Stepwise changes to a nanobody against a MoaC domain protein

The target was a molybdopterin cofactor biosynthesis C (MoaC) domain-containing protein from Pseudomonadota. Proteins of this family take part in making the molybdenum cofactor. The binder was a nanobody of 122 residues. Both chains are numbered sequentially from their first residue, not by an antibody scheme.

Target sequence: MSLTHFKNKNKDVEMVDISKKNKSSRIAEAESFIKISHDLYKILLEDEKLFNNLCHTAKIAGILAAKNTSSQIPLTHHVPLDHVTINFILKNKCYIYLKSSIKTKYATGLEIEALNCISTAAITIFDMLKSYKKEIIIENIKLIKKRGGKNNIG

The site on the target combined helix and strand. The helices supplied H38, Y41, K42, L45, E46, F51, N52, C55, H56 and K59. The strand residues I86 to K91 lay alongside, followed by N92 and K93 in a loop. The surface was therefore mixed: greasy and aromatic patches at L45, F51, F88 and L90, with lysines and a glutamate around them.

Starting nanobody sequence: QVQLQESGGGLVQAGGSLRLSCAASGTISNINAMGWYRQAPGKERELVASIFIYGSTKYADSVKGRFTISRDNAKNTVYLQMNSLKPEDTAVYYCAVIGDDIDWEYRGYDYWGQGTQVTVSS

Folding the sequences together gives this model.
Amino acid sequence: MSLTHFKNKNKDVEMVDISKKNKSSRIAEAESFIKISHDLYKILLEDEKLFNNLCHTAKIAGILAAKNTSSQIPLTHHVPLDHVTINFILKNKCYIYLKSSIKTKYATGLEIEALNCISTAAITIFDMLKSYKKEIIIENIKLIKKRGGKNNIG
Amino acid sequence: QVQLQESGGGLVQAGGSLRLSCAASGTISNINAMGWYRQAPGKERELVASIFIYGSTKYADSVKGRFTISRDNAKNTVYLQMNSLKPEDTAVYYCAVIGDDIDWEYRGYDYWGQGTQVTVSS
């Protein structure tokens, strides 16, 4: 069993060669939870403009991160992004739930792009909310769906 | 999976009072906000009053000082006390609820009642 992007039993770093792989329709989805205080939940619930500004800013940050993933995670391929969505849900009086979904037609998948998207969106939310001086914890960054490649998830 | 049952509408003379009730039932564990909307003939539905789970309220300018929204958390029931009623208050009044989750992409109230008629005679 070798690490991804290694050959010769983990002795050599190599970007996986996809030059002979067929393009296919591919989707990846990721999620995260941001744990917030009840006080912060109340603020976001009751101030719609604030919540909208937060979510719009985080959405754009996540989309940009997805587009730049090969510049951040060095052995990933440059994959065209045909569609990117991110949504945000206030849940259980103590969470902001984030979910990303990314589609392409290409020779490799988008799981790292989906993870990077949600991670950067979550960090952007953290940054925008830190002035309230309340505990904020980014939790459970997770790939929840991967379709169209060799091994499916979700 | 949430049912809303409105009551308390009817006919009243101008200057009178009515109290509307709306009970929420079903498979909802928490209600983030409850509110009242109204729709007069030929007009668009408008917010009258809303109350959030933590007690904050909002009112339309046209009803401030005359209407009071309140909530019984134990019964998942919202009330609208309507005082000093005017003929302009004549409308169908709808109860609305935001459920457990606040979905940024799908914004607005999740569940609506069937409406109750309020008629204010001059």

In the starting model, CDR3 did much of the work. W104 packed on F51, N52, C55, H56, K59 and F88 of the target, D101 formed a salt bridge with K91, and I102 and W104 paired backbone to backbone with L90 and F88. CDR2 placed F52, Y54 and S56 over the helix around L45 and E46, while N30 and N32 of CDR1 reached K93. All structures and binding effects here were computed, the latter from a model's own score for the interface; nothing was measured in the laboratory.

Step 1. The change was R107Y, in CDR3. R107 of the binder had hydrogen-bonded to N52 of the target and packed against it. Applied to the parent sequence, R107Y was predicted to be binding-neutral. Y107 left N52 and packed on E48 instead, and W104 lost its packing on N52. The arginine's hydrogen bond was probably worth little, or was offset by the new contact. The parent sequence stayed as it was.

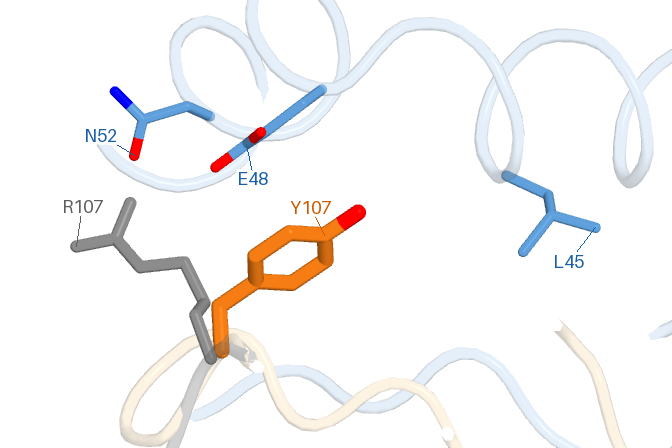
Close-up of R107Y, with the old side chain in gray, the new one in orange and target residues L45, E48 and N52 in blue. The close-ups each come from a single predicted structure, whose polar contacts are dashed; only those that persist from model to model count as bonds in the text.

Step 2. The change was Y54H, in CDR2. Y54 had packed on Y41, K42 and L45 of the target. With Y54H, the binder was expected to bind less tightly. H54 touched H38 and K42 but no longer reached Y41 or L45. The smaller, more polar ring probably suited the greasy part of this patch less well. The change was not kept.

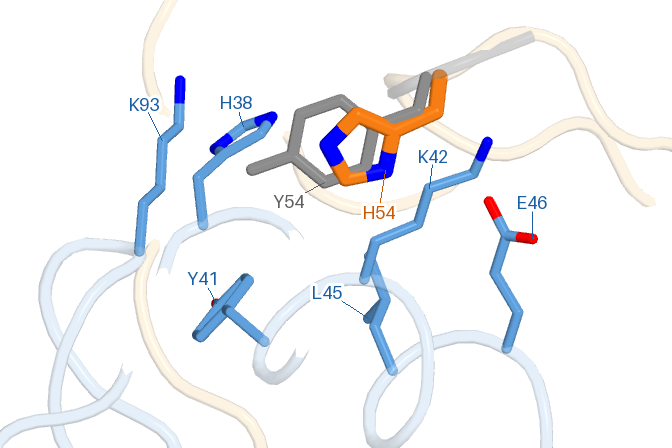
Close-up of Y54H with target residues H38, Y41, K42, L45, E46 and K93.

Step 3. The change was Y54T, at the same CDR2 position, where Y54 still packed on Y41, K42 and L45. The Y54T variant was predicted to bind the target worse. T54 kept contact with K42 and gained a hydrogen bond to E46, and D101 now packed on K91. These gains apparently did not make up for losing the broad aromatic ring. Y54 remained in the parent sequence.

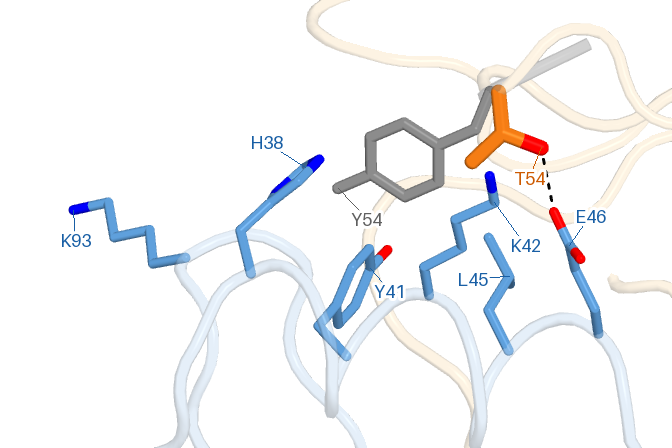
Close-up of Y54T with target residues H38, Y41, K42, L45, E46 and K93.

Step 4. The change was N32L, in CDR1. N32 had hydrogen-bonded to Y41 and K93 of the target and packed on L45. It was through N32L that the binder was modified, and its predicted affinity for the target fell. L32 still packed on L45, but both hydrogen bonds were gone. A likely reason is that a purely greasy side chain could not replace those polar contacts. N32 was retained.

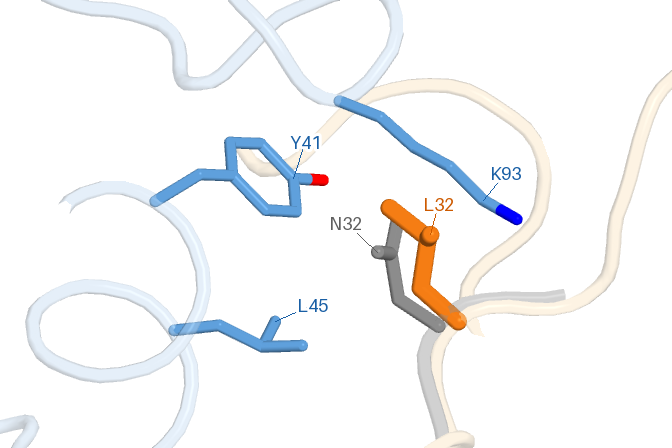
Close-up of N32L with target residues Y41, L45 and K93.

Step 5. The change was Y54F, which removed only the hydroxyl from the tyrosine that packed on Y41, K42 and L45. Applied to the parent sequence, Y54F was predicted to neither favor nor disfavor binding. F54 packed on the same three target residues, although W104 lost its packing on N52. The aromatic ring, more than the hydroxyl, therefore seemed to matter here. The parent sequence was left unchanged.

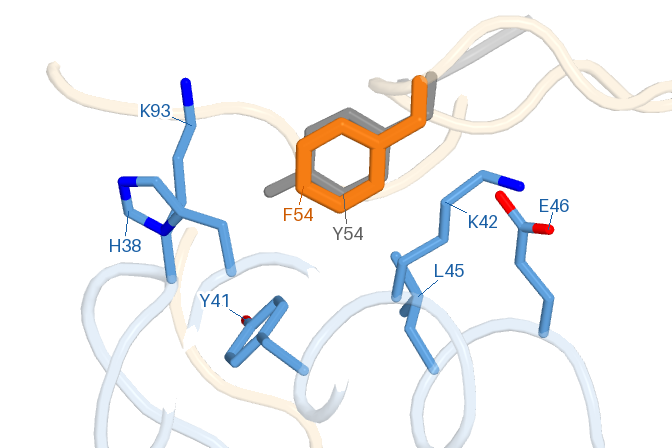
Close-up of Y54F with target residues H38, Y41, K42, L45, E46 and K93.

Step 6. The change was W104L, in CDR3. W104 had packed on F51, N52, C55, H56, K59 and F88, with a hydrogen bond to N52 and backbone pairing with F88. With W104L, the binder was expected to bind far less tightly. L104 kept the backbone pairing and still packed on N52, C55, H56 and F88, but lost F51, K59 and the hydrogen bond. The likely cause was the loss of a large aromatic surface. W104 stayed in place.

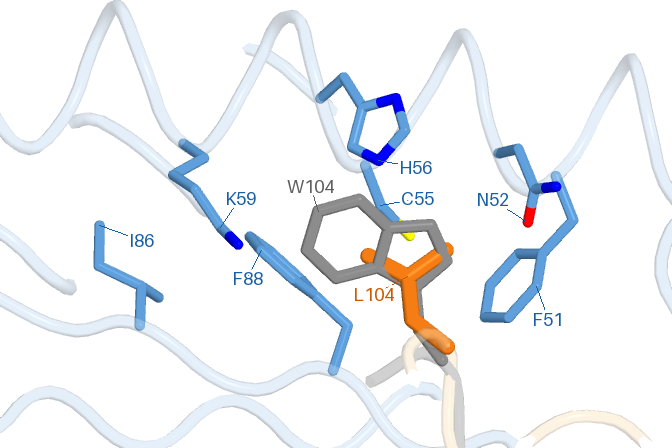
Close-up of W104L with target residues F51, N52, C55, H56, K59, I86 and F88.

Step 7. The change was S56D, in CDR2. S56 had hydrogen-bonded to E46 of the target. The S56D variant was predicted to bind the target worse. D56 formed a salt bridge with K42 and packed on E46, but the hydrogen bond to E46 was lost. Two negative charges now sat close together, which probably cost more than the salt bridge returned. S56 was kept.

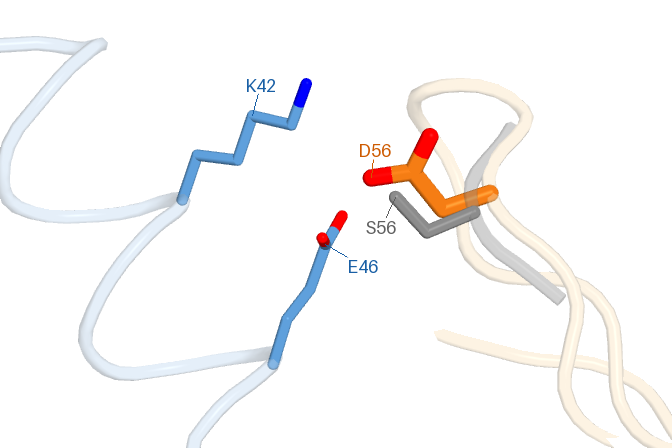
Close-up of S56D with target residues K42 and E46.

Step 8. The change was I102V, in CDR3. I102 had packed on L45 and L90 of the target and paired with L90 through its backbone. It was through I102V that the binder was modified, and its predicted affinity for the target rose. V102 kept the pairing and the packing on L90 but lost L45, while D101 gained packing on K91. The contacts do not clearly explain the gain. I102V was carried forward, so the parent sequence now had V102.

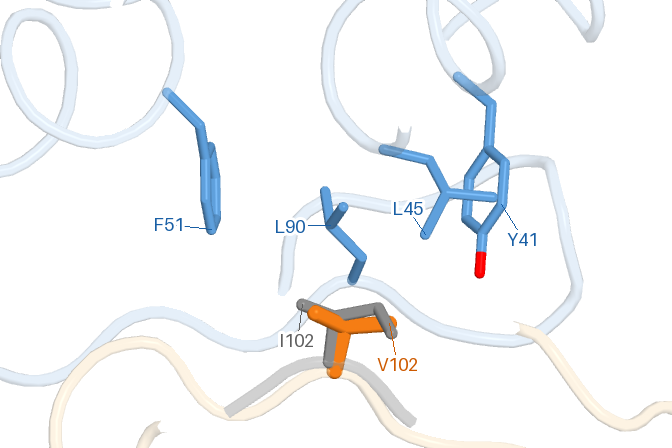
Close-up of I102V with target residues Y41, L45, F51 and L90.

Step 9. The change was S56P. In the new parent sequence, S56 both hydrogen-bonded to E46 of the target and packed on it. Applied to this parent, S56P was predicted to disfavor binding strongly. P56 still packed on E46 but made no hydrogen bond. Losing that polar contact probably contributed, as it may have with aspartate. The serine was restored.

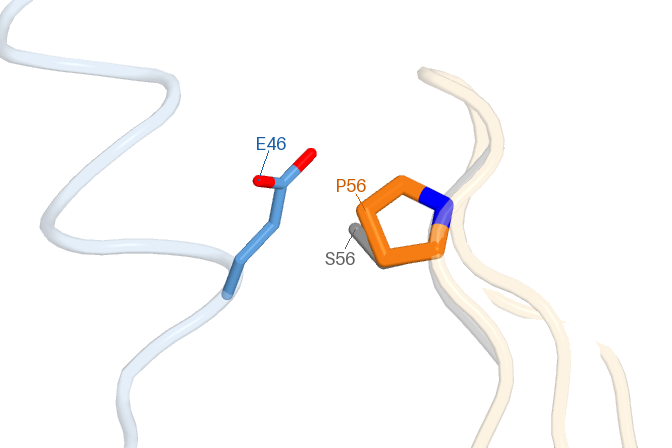
Close-up of S56P with target residue E46.

Step 10. The change was W104Y. W104 now packed on F51, C55, H56, K59 and F88, and still hydrogen-bonded to N52. With W104Y, the binder was expected to bind less tightly. Y104 kept most of the packing and the backbone pairing with F88, and gained a hydrogen bond to H56, but lost its contact with K59 and its hydrogen bond to N52. E105 gained a salt bridge with K59. The smaller aromatic ring probably filled the site less fully than tryptophan. W104 was retained.

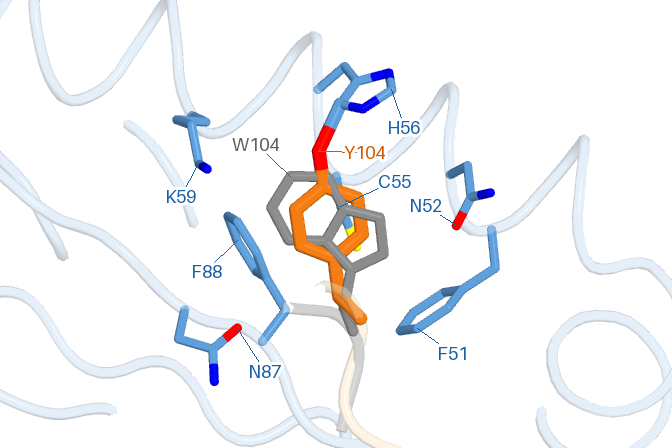
Close-up of W104Y with target residues F51, N52, C55, H56, K59, N87 and F88.

Step 11. The change was D100E, in CDR3. D100 sat at the edge of the interface, only grazing Y41, L90, K91 and N92 of the target. The D100E variant was predicted to bind the target about as well. E100 likewise made only marginal contact, with Y41, L90 and K93. Keeping the negative charge may be why so little changed. The parent sequence kept D100.

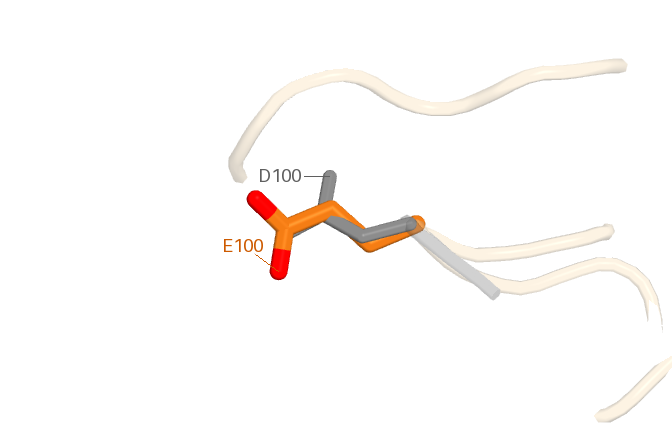
Close-up of D100E, with no target residue near enough to be drawn.

Step 12. The change was Y54Q. In this parent sequence, Y54 packed on K42 and L45 of the target. It was through Y54Q that the binder was modified, and its predicted affinity for the target fell sharply. Q54 packed on H38 and K42 but not on L45, and D101 lost its packing on K91. As with histidine and threonine, a side chain lacking tyrosine's large aromatic ring probably served L45 poorly. Y54 was kept.

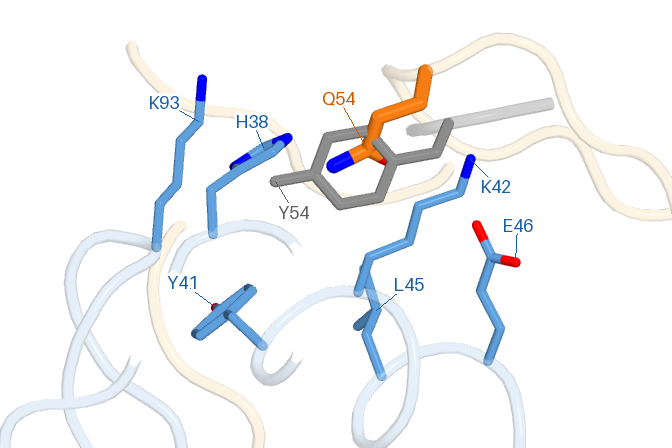
Close-up of Y54Q with target residues H38, Y41, K42, L45, E46 and K93.

Step 13. The change was F52A, in CDR2. F52 had packed on L45 and E46 of the target. Applied to the parent sequence, F52A was predicted to disfavor binding by a wide margin. A52 was left with only a slight contact with E46, and N32 lost its hydrogen bond to Y41. The small alanine probably left L45 without a greasy partner. F52 was restored.

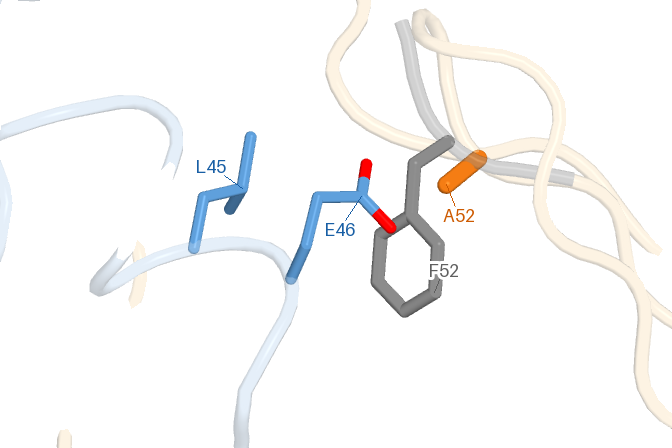
Close-up of F52A with target residues L45 and E46.

Step 14. The change was F52Y, which added a hydroxyl to the ring that packed on L45 and E46. With F52Y, the binder was expected to bind just as tightly. Y52 packed on the same two target residues. The shared aromatic ring plausibly accounts for the similar result. The parent sequence continued with F52.

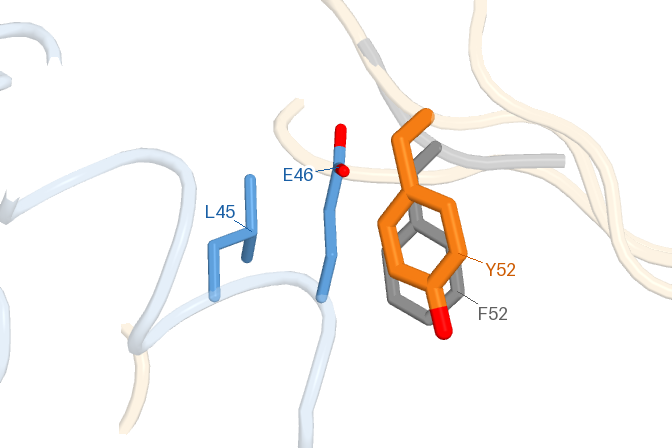
Close-up of F52Y with target residues L45 and E46.

Step 15. The change was D100G, at the position that only grazed Y41, L90, K91 and N92 of the target. The D100G variant was predicted to bind the target worse. G100 grazed the same residues, but W104 exchanged its hydrogen bond to N52 for one to N87, and N30 and D103 lost their packing on K93 and I89. Removing a negative charge close to K91 may have contributed, since glutamate had been tolerated. D100 remained.

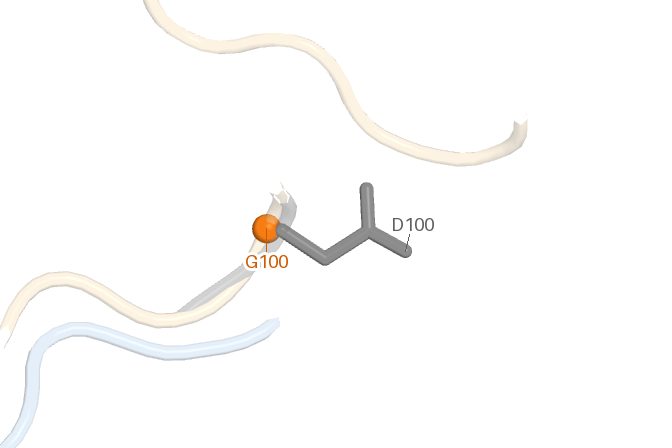
Close-up of D100G, with no target residue near enough to be drawn.

Step 16. The change was N30V, in CDR1. N30 had hydrogen-bonded to K93 of the target and packed on it. It was through N30V that the binder was modified, and its predicted affinity for the target rose. V30 hardly met K93, while V102 regained packing on L45. That regained contact may have helped, but the contacts do not fully account for the gain. N30V was carried forward.

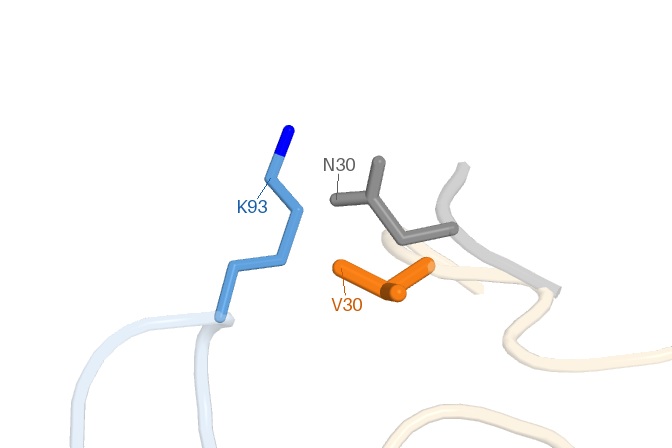
Close-up of N30V with target residue K93.

The last parent sequence was the best overall, carrying I102V and N30V. It was predicted to bind far better than the starting nanobody, and the model placed the complex with confidence.

Final nanobody sequence: QVQLQESGGGLVQAGGSLRLSCAASGTISVINAMGWYRQAPGKERELVASIFIYGSTKYADSVKGRFTISRDNAKNTVYLQMNSLKPEDTAVYYCAVIGDDVDWEYRGYDYWGQGTQVTVSS

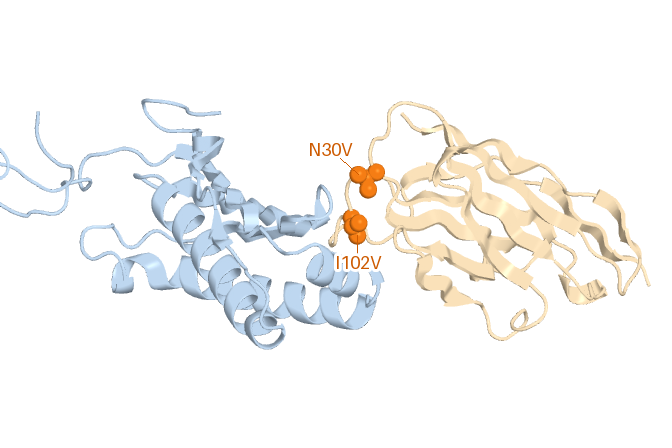
The whole final complex, with the target in pale blue, the binder in pale orange and the changed side chains V30 and V102 as orange spheres.

What this target wants from a binder, as far as the predictions go, is a large aromatic anchor in CDR3 and aromatic cover over the helix. At position 104, they favor tryptophan against F51, C55, H56, K59 and F88; tyrosine was weaker and leucine much weaker. Positions 52 and 54 call for phenylalanine or tyrosine near L45, E46 and K42. Alanine at 52, and histidine, threonine or glutamine at 54, should be avoided.

Polar contacts matter at particular points. Serine at 56 suits E46 better than aspartate or proline, and asparagine at 32 is preferred to leucine beside Y41. A negative charge at 100 seems useful near K91, though its direct contacts are slight. Valine is favored at 102 over isoleucine and at 30 over asparagine, for reasons the contacts leave partly open. Position 107 appears tolerant, at least of tyrosine. D101, with its salt bridge to K91, was never varied, so its importance is only suggested by the model.